# Side-chain changes in a nanobody against ribonuclease VapC1

The target was ribonuclease VapC1 from Aquifex aeolicus.

Target sequence: MNSEKVFVDGNVIVDIFDERRVNHKYSVQAIRILLANKFDLLTSSDLITTVYYVLSKIDKKKALSDIKEVVNILEIIPFGKAEVEKAIELMEGDKNFKDLEDTLQYVLAKKEGCKLILSNDKSFYSPDIEVLTTEEFCERWNTL

Starting nanobody, numbered sequentially along its chain: EVQLVESGGGVVQPGGSLRLSCAASGFTSDDDFQYWYRQAAGIERELIASIMEGFPSRYVDSVKGRFTISRDNSENTMYLQMNSLRAEDTGLYYCARVVFSEEELLEFREYWGQGTLVTVSS

Here is the predicted structure of the unmutated complex.
């Protein structure tokens, strides 16, 4: 059994449930590969509400069903003051951390020991945890 | 009804070879994820090899170069060719398949065979 942890950014989750998005097919494929190969998939609690907001603009009832599916499959990382303070500290000390939401996701991924962050945001910064787009993940899986 | 049945296990000396088969019935798609697992006494079941249409086969390090997973879609059968067998390869070998729903994109079912025993001893 794989026990490796992968952090899934909100844009990947939205990709899965919105077939109009350019990365839909890669994001579905990447997540299915990870699930079938017993990776632990994690995301943060604040991303759940953001994903719901985005999907509910298309279809509110479907959006709630989609969130139910996400919560059943992914582990949801809670956070509080300590994690927010760490994210602020990183942004103050390292100019490469430019966005508080992304920095918080990095803090949570690091805390949980994630080995990979999946994000289709090209600007997602991580100094040590590898960040792959869903297309890059699928291509790497093809060559391994 | 869906079913996976392993065969080909047996007793073999170190350095020998065996070929395991996993016959599948009742499945409607070739794009499923297919796996070989093994379980030695006192150890948790471990994934040793995987295959999926369109992706290269994958192996745990302890069997790389010695084991080969393959499949024949016309016979709906998956194989594990095991060469250069070692005593630590002794165990119960299971095939498994993960099948995703077309409608609920993250919903899947996991199917298992009953296992076939491989014993490597002098």

Every structure and every effect on binding described here was predicted by computation, not measured.

## 1. P56T

Changing the binder's CDR2 proline to threonine gave much higher predicted affinity. P56 had rested against N142, in a target helix, whereas T56 formed hydrogen bonds with it that involved the backbones of both residues. Threonine has a backbone NH and a hydroxyl, both absent from proline, and these probably suited the polar site. The change was kept.

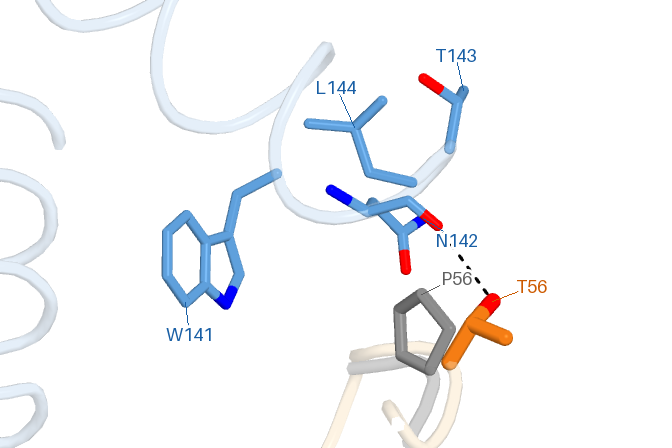
P56T beside target W141, N142, T143 and L144, with the old side chain gray, the new one orange and the target blue. Each close-up shows one of several predicted models, with close polar atoms joined by dashes; the text goes by what most predictions agree on, which may be fewer bonds.

## 2. F55N and L106R

With F55N in CDR2 and L106R in CDR3, predicted affinity was much lower than for the best design so far. F55 had covered a target patch including I33, C138 and W141, while L106 had sat among target I16, F17, I31, L35 and I73. The new complex could not be modelled reliably. Placing polar or charged groups on these nonpolar surfaces was a likely cause, and the pair was dropped.

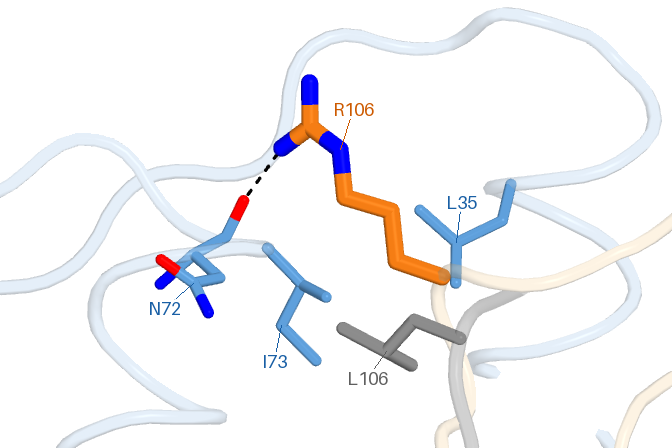
L106R near target L35, N72 and I73, with the old binder overlaid on the new pose.

## 3. M52Y and F100Y

Tyrosines at CDR2 position 52 and CDR3 position 100 lowered predicted affinity and were not kept. Y52 hydrogen-bonded to target W141, against which methionine had packed. Y100 bonded to the backbone of target R32 and A36 but lost phenylalanine's packing against A36. The new bonds may not have repaid the cost of stripping water from the hydroxyls.

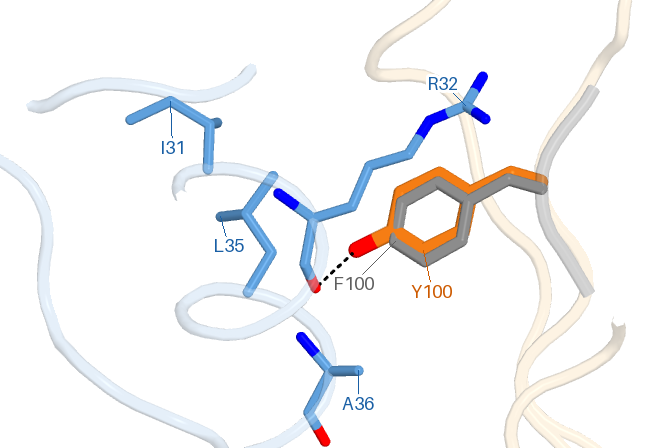
F100Y beside target I31, R32, L35 and A36.

## 4. E104G and L105P

The CDR3 changes E104G and L105P left predicted affinity about the same. E104 had only grazed target E69, so glycine had little contact to lose. P105 extended leucine's contact with target I16 to F17 and kept the backbone bond to R32, but lost the one to E69, as might be expected without an NH. The pair was set aside.

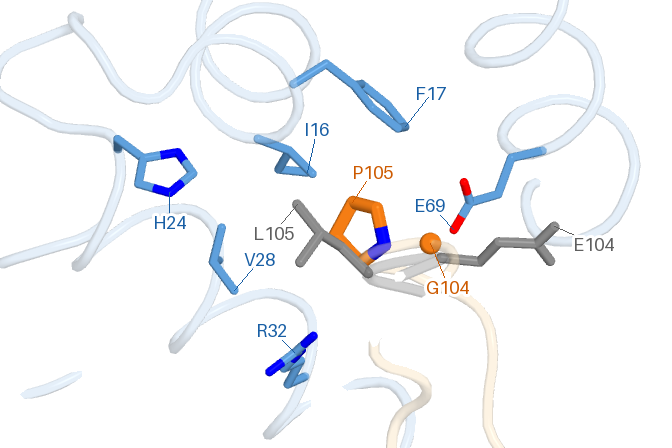
L105P and E104G near target I16, F17, R32 and E69.

## 5. Y35I and F55L

Predicted affinity was little altered by Y35I in CDR1 with F55L in CDR2, and neither was adopted. The binder lost its position 35 hydrogen bond to the backbone of target A36, and L55 retained only target I33 from the patch F55 had covered. New contacts from the binder's Y37, L47 and S50 to target N37 or K38 may have compensated.

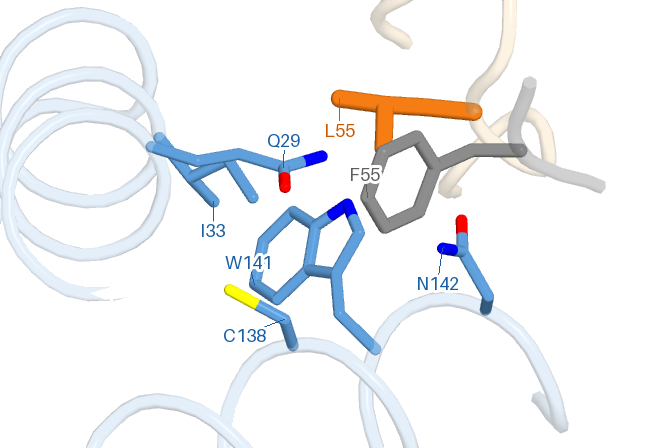
F55L beside target Q29, I33, C138, W141 and N142.

## 6. F55Y and L105P

Combining F55Y with L105P produced higher predicted affinity, and both joined the best design so far. Y55 covered the same target residues as phenylalanine: Q29, I33, C138, W141 and N142. P105 again reached target F17, while the neighbouring L106 exchanged target L35 for V70. Proline may have stiffened CDR3 usefully, but it had been part of a neutral pair in step 4, so neither change could be credited alone.

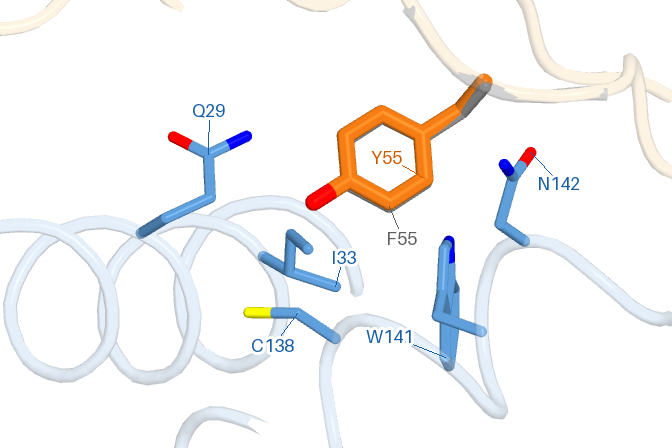
F55Y beside target Q29, I33, C138, W141 and N142.

## 7. M52Q and S57A

M52Q and S57A, both in CDR2, made no clear difference to predicted affinity and were left out. Methionine had packed against target I33, whereas glutamine merely brushed Q29, I33 and W141. Position 57 had no lasting contact in either form. Both positions appeared peripheral.

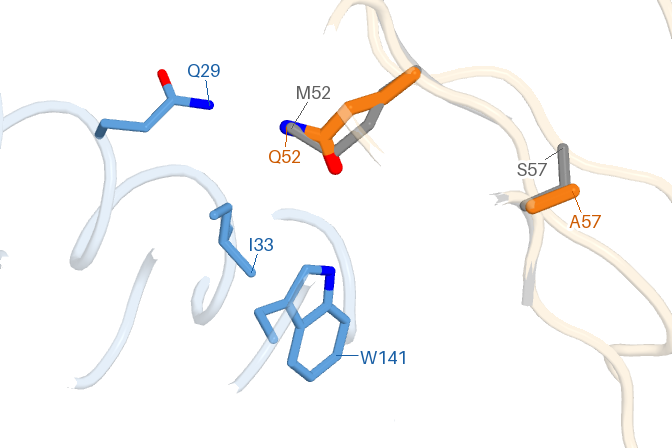
M52Q and S57A near target Q29, I33 and W141.

## 8. F100Y and E104H

Much lower predicted affinity followed F100Y and E104H in CDR3, and they were discarded. H104 packed against target E69, which glutamate had scarcely reached. Y100 bonded to the backbone of target R32 but gave up L35 and A36, and the binder's Y35 and V98 also lost interactions with A36. Together with step 3, this suggested that a hydroxyl fitted poorly against this helix, although F100Y was never tested alone.

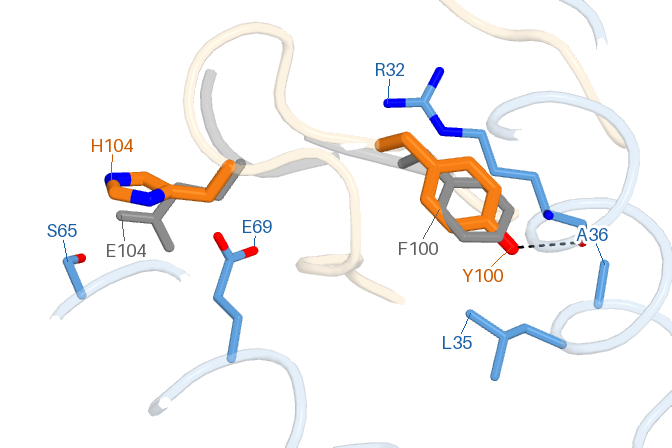
F100Y and E104H near target R32, L35, A36, S65 and E69.

## 9. L106I and F108Y

With L106I and F108Y in CDR3, predicted affinity held roughly steady. Isoleucine kept leucine's contacts except for target V70, and Y108 lay against target L35 as phenylalanine had. Similar size and nonpolar surface probably made the exchanges tolerable. Neither was carried forward.

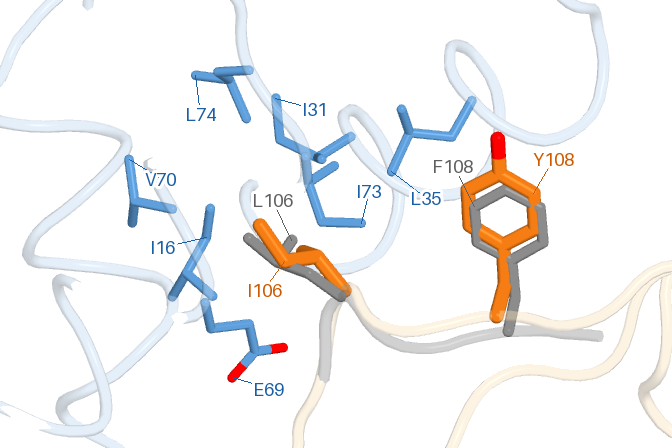
L106I and F108Y near target I16, I31, L35, E69, V70 and I73.

## 10. Y55V and E107Y

Y55V in CDR2 and E107Y in CDR3 gave lower predicted affinity and were rejected. Valine only skimmed target Q29, I33, W141 and N142, which the ring had covered. Y107 removed a negative charge beside target E69 and gained contacts with N72 and I73, while the binder's Y35 lost hold of target A36. Short, branched valine may have served position 55 less well than leucine had in step 5.

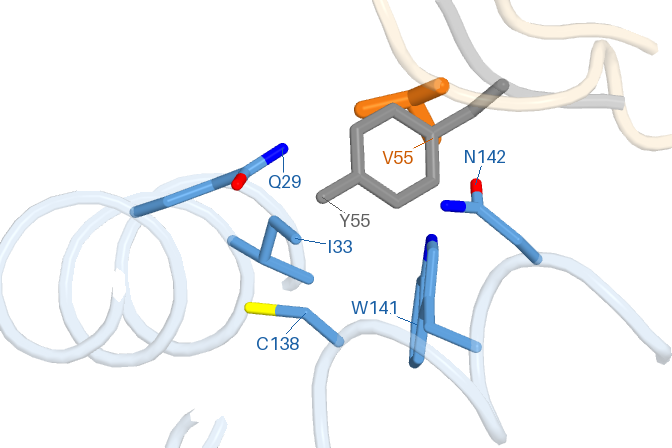
Y55V beside target Q29, I33, C138, W141 and N142.

## 11. M52I

The CDR2 change M52I left predicted affinity essentially unchanged and was not retained. Isoleucine traded methionine's packing against target I33 for glancing contacts with Q29, I33, N37 and W141. The bond from the binder's Y35 to target A36 also disappeared, suggesting that neither interaction was essential.

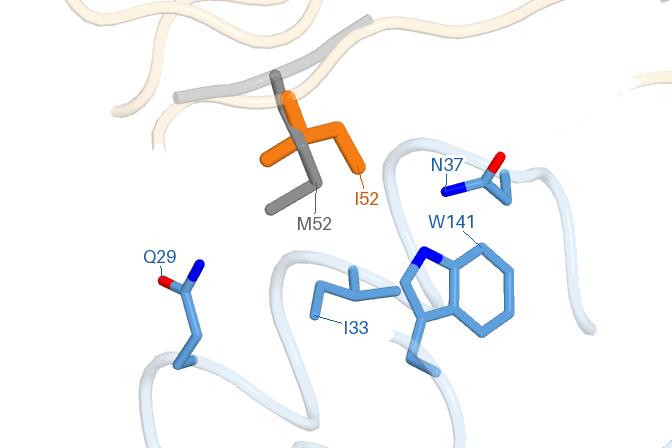
M52I near target Q29, I33, N37 and W141.

## 12. R58F and E107H

Predicted affinity was much lower after R58F in CDR2 and E107H in CDR3, so both were dropped. R58 had lain along target W141 and L144 and hydrogen-bonded to the W141 backbone. The phenyl ring could not donate that bond and hardly met W141. H107 preserved its predecessor's contacts with target E69 and added a hydrogen bond, making position 58 the likelier source of the loss.

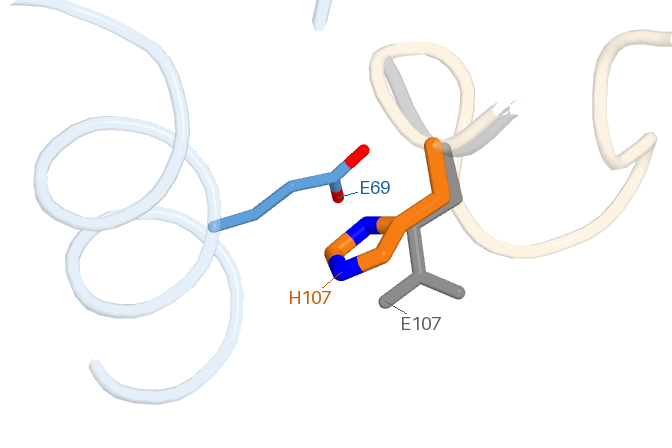
E107H beside target E69.

## 13. G54T

G54T in CDR2 lowered predicted affinity, and glycine stayed. Neither residue made more than marginal contact with the target, but with threonine present the binder's T56 lost hydrogen bonds to target N142 and its M52 left target I33. A new bond from Y55 to target Q29 did not make up the difference. Glycine perhaps allowed a loop shape that a branched residue disturbed.

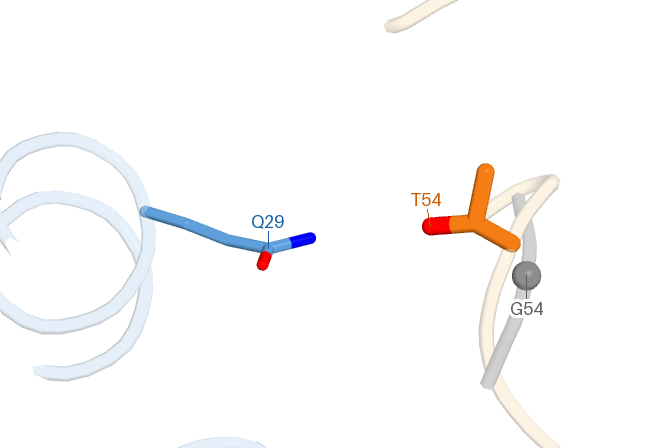
G54T near target Q29.

## 14. P105M

Replacing P105 in CDR3 with methionine gave about the same predicted affinity. M105 still covered target I16 and F17, reached V28 and restored a backbone bond to E69. However, the binder's L106 and E107 lost interactions with E69, so gains and losses may have cancelled. Proline remained.

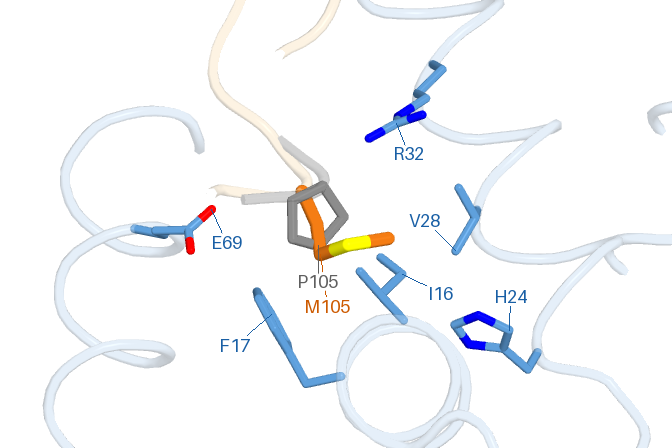
P105M near target I16, F17, V28, R32 and E69.

## 15. M52Q and R58K

The CDR2 changes M52Q and R58K yielded slightly higher predicted affinity and entered the best design so far. Lysine, long and positively charged like arginine, preserved the bond to the backbone of target W141 and the packing against W141 and L144. Q52 again made only light contact, and T56 lost a bond to target N142. The contacts did not explain the small gain.

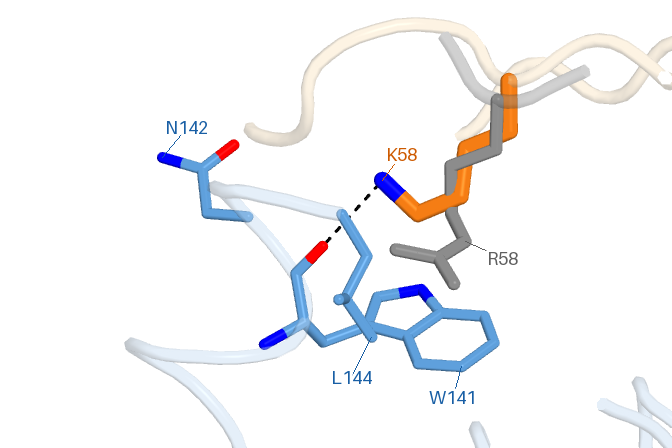
R58K beside target W141, N142 and L144.

## 16. L106I and F108M

L106I with F108M in CDR3 scarcely moved predicted affinity, and the pair was not kept. I106 again occupied the nonpolar patch without reaching target V70. Methionine took over the ring's contact with target L35, suggesting that position 108 did not need to be aromatic.

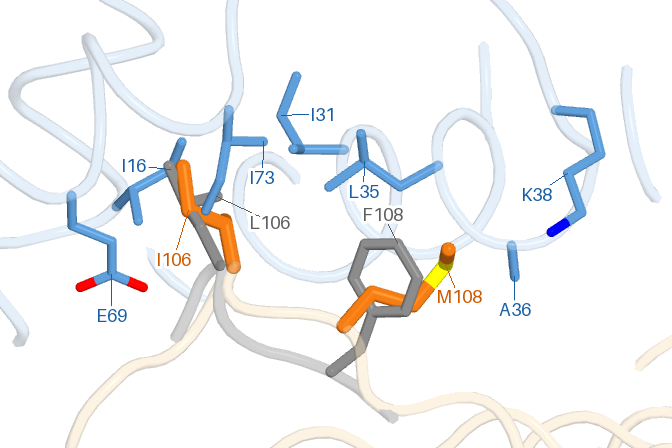
L106I and F108M near target I16, I31, L35, E69 and I73.

## 17. L106I and E107Y

After L106I and E107Y in CDR3, predicted affinity was similar to that of the best design so far, which stayed in place. I106 behaved as before. Y107 kept the backbone bond to target E69, and the binder's D31 gained a salt bridge to target R32. Removing the like charge beside E69 brought no evident benefit, so that repulsion was probably mild.

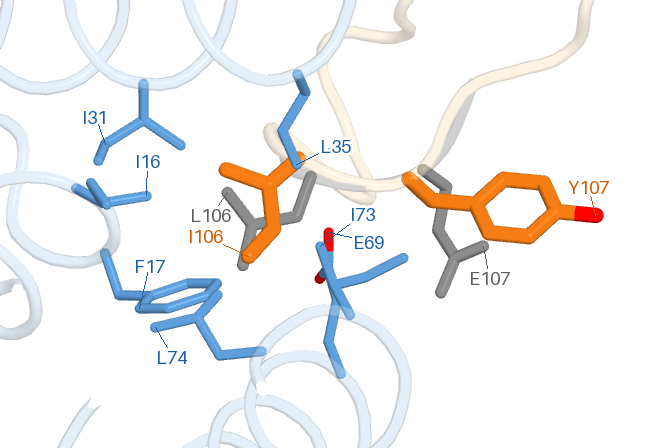
L106I and E107Y near target I16, F17, I31, E69 and I73.

## 18. V98T

V98T in CDR3 resulted in lower predicted affinity and was not adopted. Threonine, close to valine in shape, still rested against target A36, but the binder's Y35 lost its packing and hydrogen bond with target N37. A hydroxyl in place of a methyl group was plausibly unfavorable beside the nonpolar alanine.

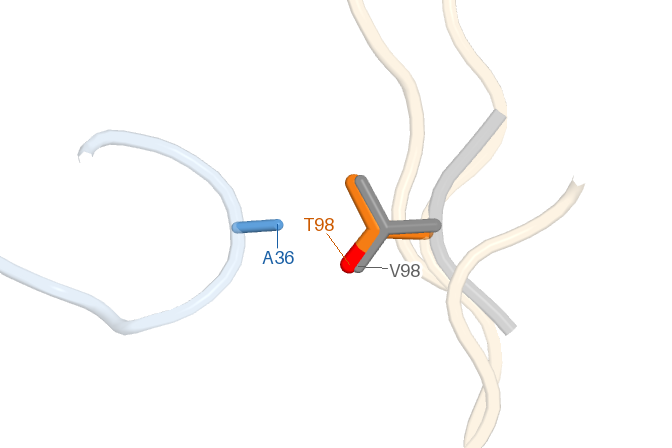
V98T beside target A36.

## The final design and what the target favors

The best design overall came from step 15 and carried M52Q, F55Y, P56T, R58K and L105P. Its interface was modelled with confidence, and its predicted affinity was much higher than at the start.

Final sequence: EVQLVESGGGVVQPGGSLRLSCAASGFTSDDDFQYWYRQAAGIERELIASIQEGYTSKYVDSVKGRFTISRDNSENTMYLQMNSLRAEDTGLYYCARVVFSEEEPLEFREYWGQGTLVTVSS

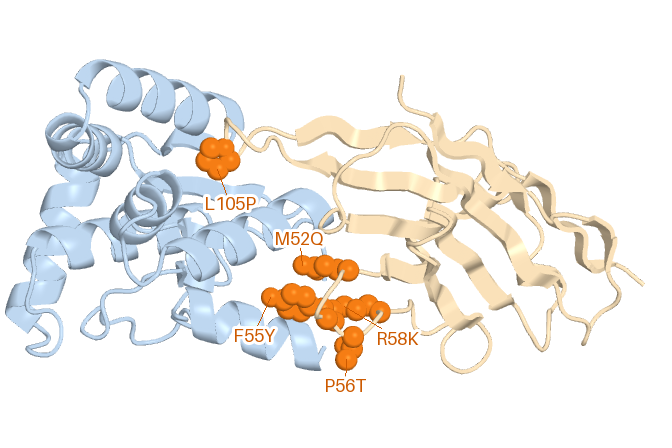
The final complex, with the target pale blue, the binder pale orange and side chains that differ from the start as orange spheres.

In the binder's CDR2, the predictions favored threonine at 56 for hydrogen bonding to target N142, the clearest gain from a single change. They also favored glycine at 54 and a long donor, lysine or arginine, at 58 to reach the backbone of target W141. A ring at 55 best covered the target's I33 and W141 patch, although leucine was tolerated alongside Y35I.

In CDR3, they favored nonpolar side chains against the target's helices: valine at 98 on A36, phenylalanine at 100 across R32, L35 and A36, and leucine or isoleucine at 106 among I16, F17, I31 and I73. Binder positions 105 and 108 accepted several largely nonpolar residues, and 52 accepted methionine, glutamine or isoleucine.

The predictions argued against threonine at 54 or 98. Less certainly, because these came in pairs, they also argued against asparagine or valine at 55, phenylalanine at 58, tyrosine at 100 and arginine at 106. Added hydrogen bonds were no reliable substitute for existing nonpolar packing.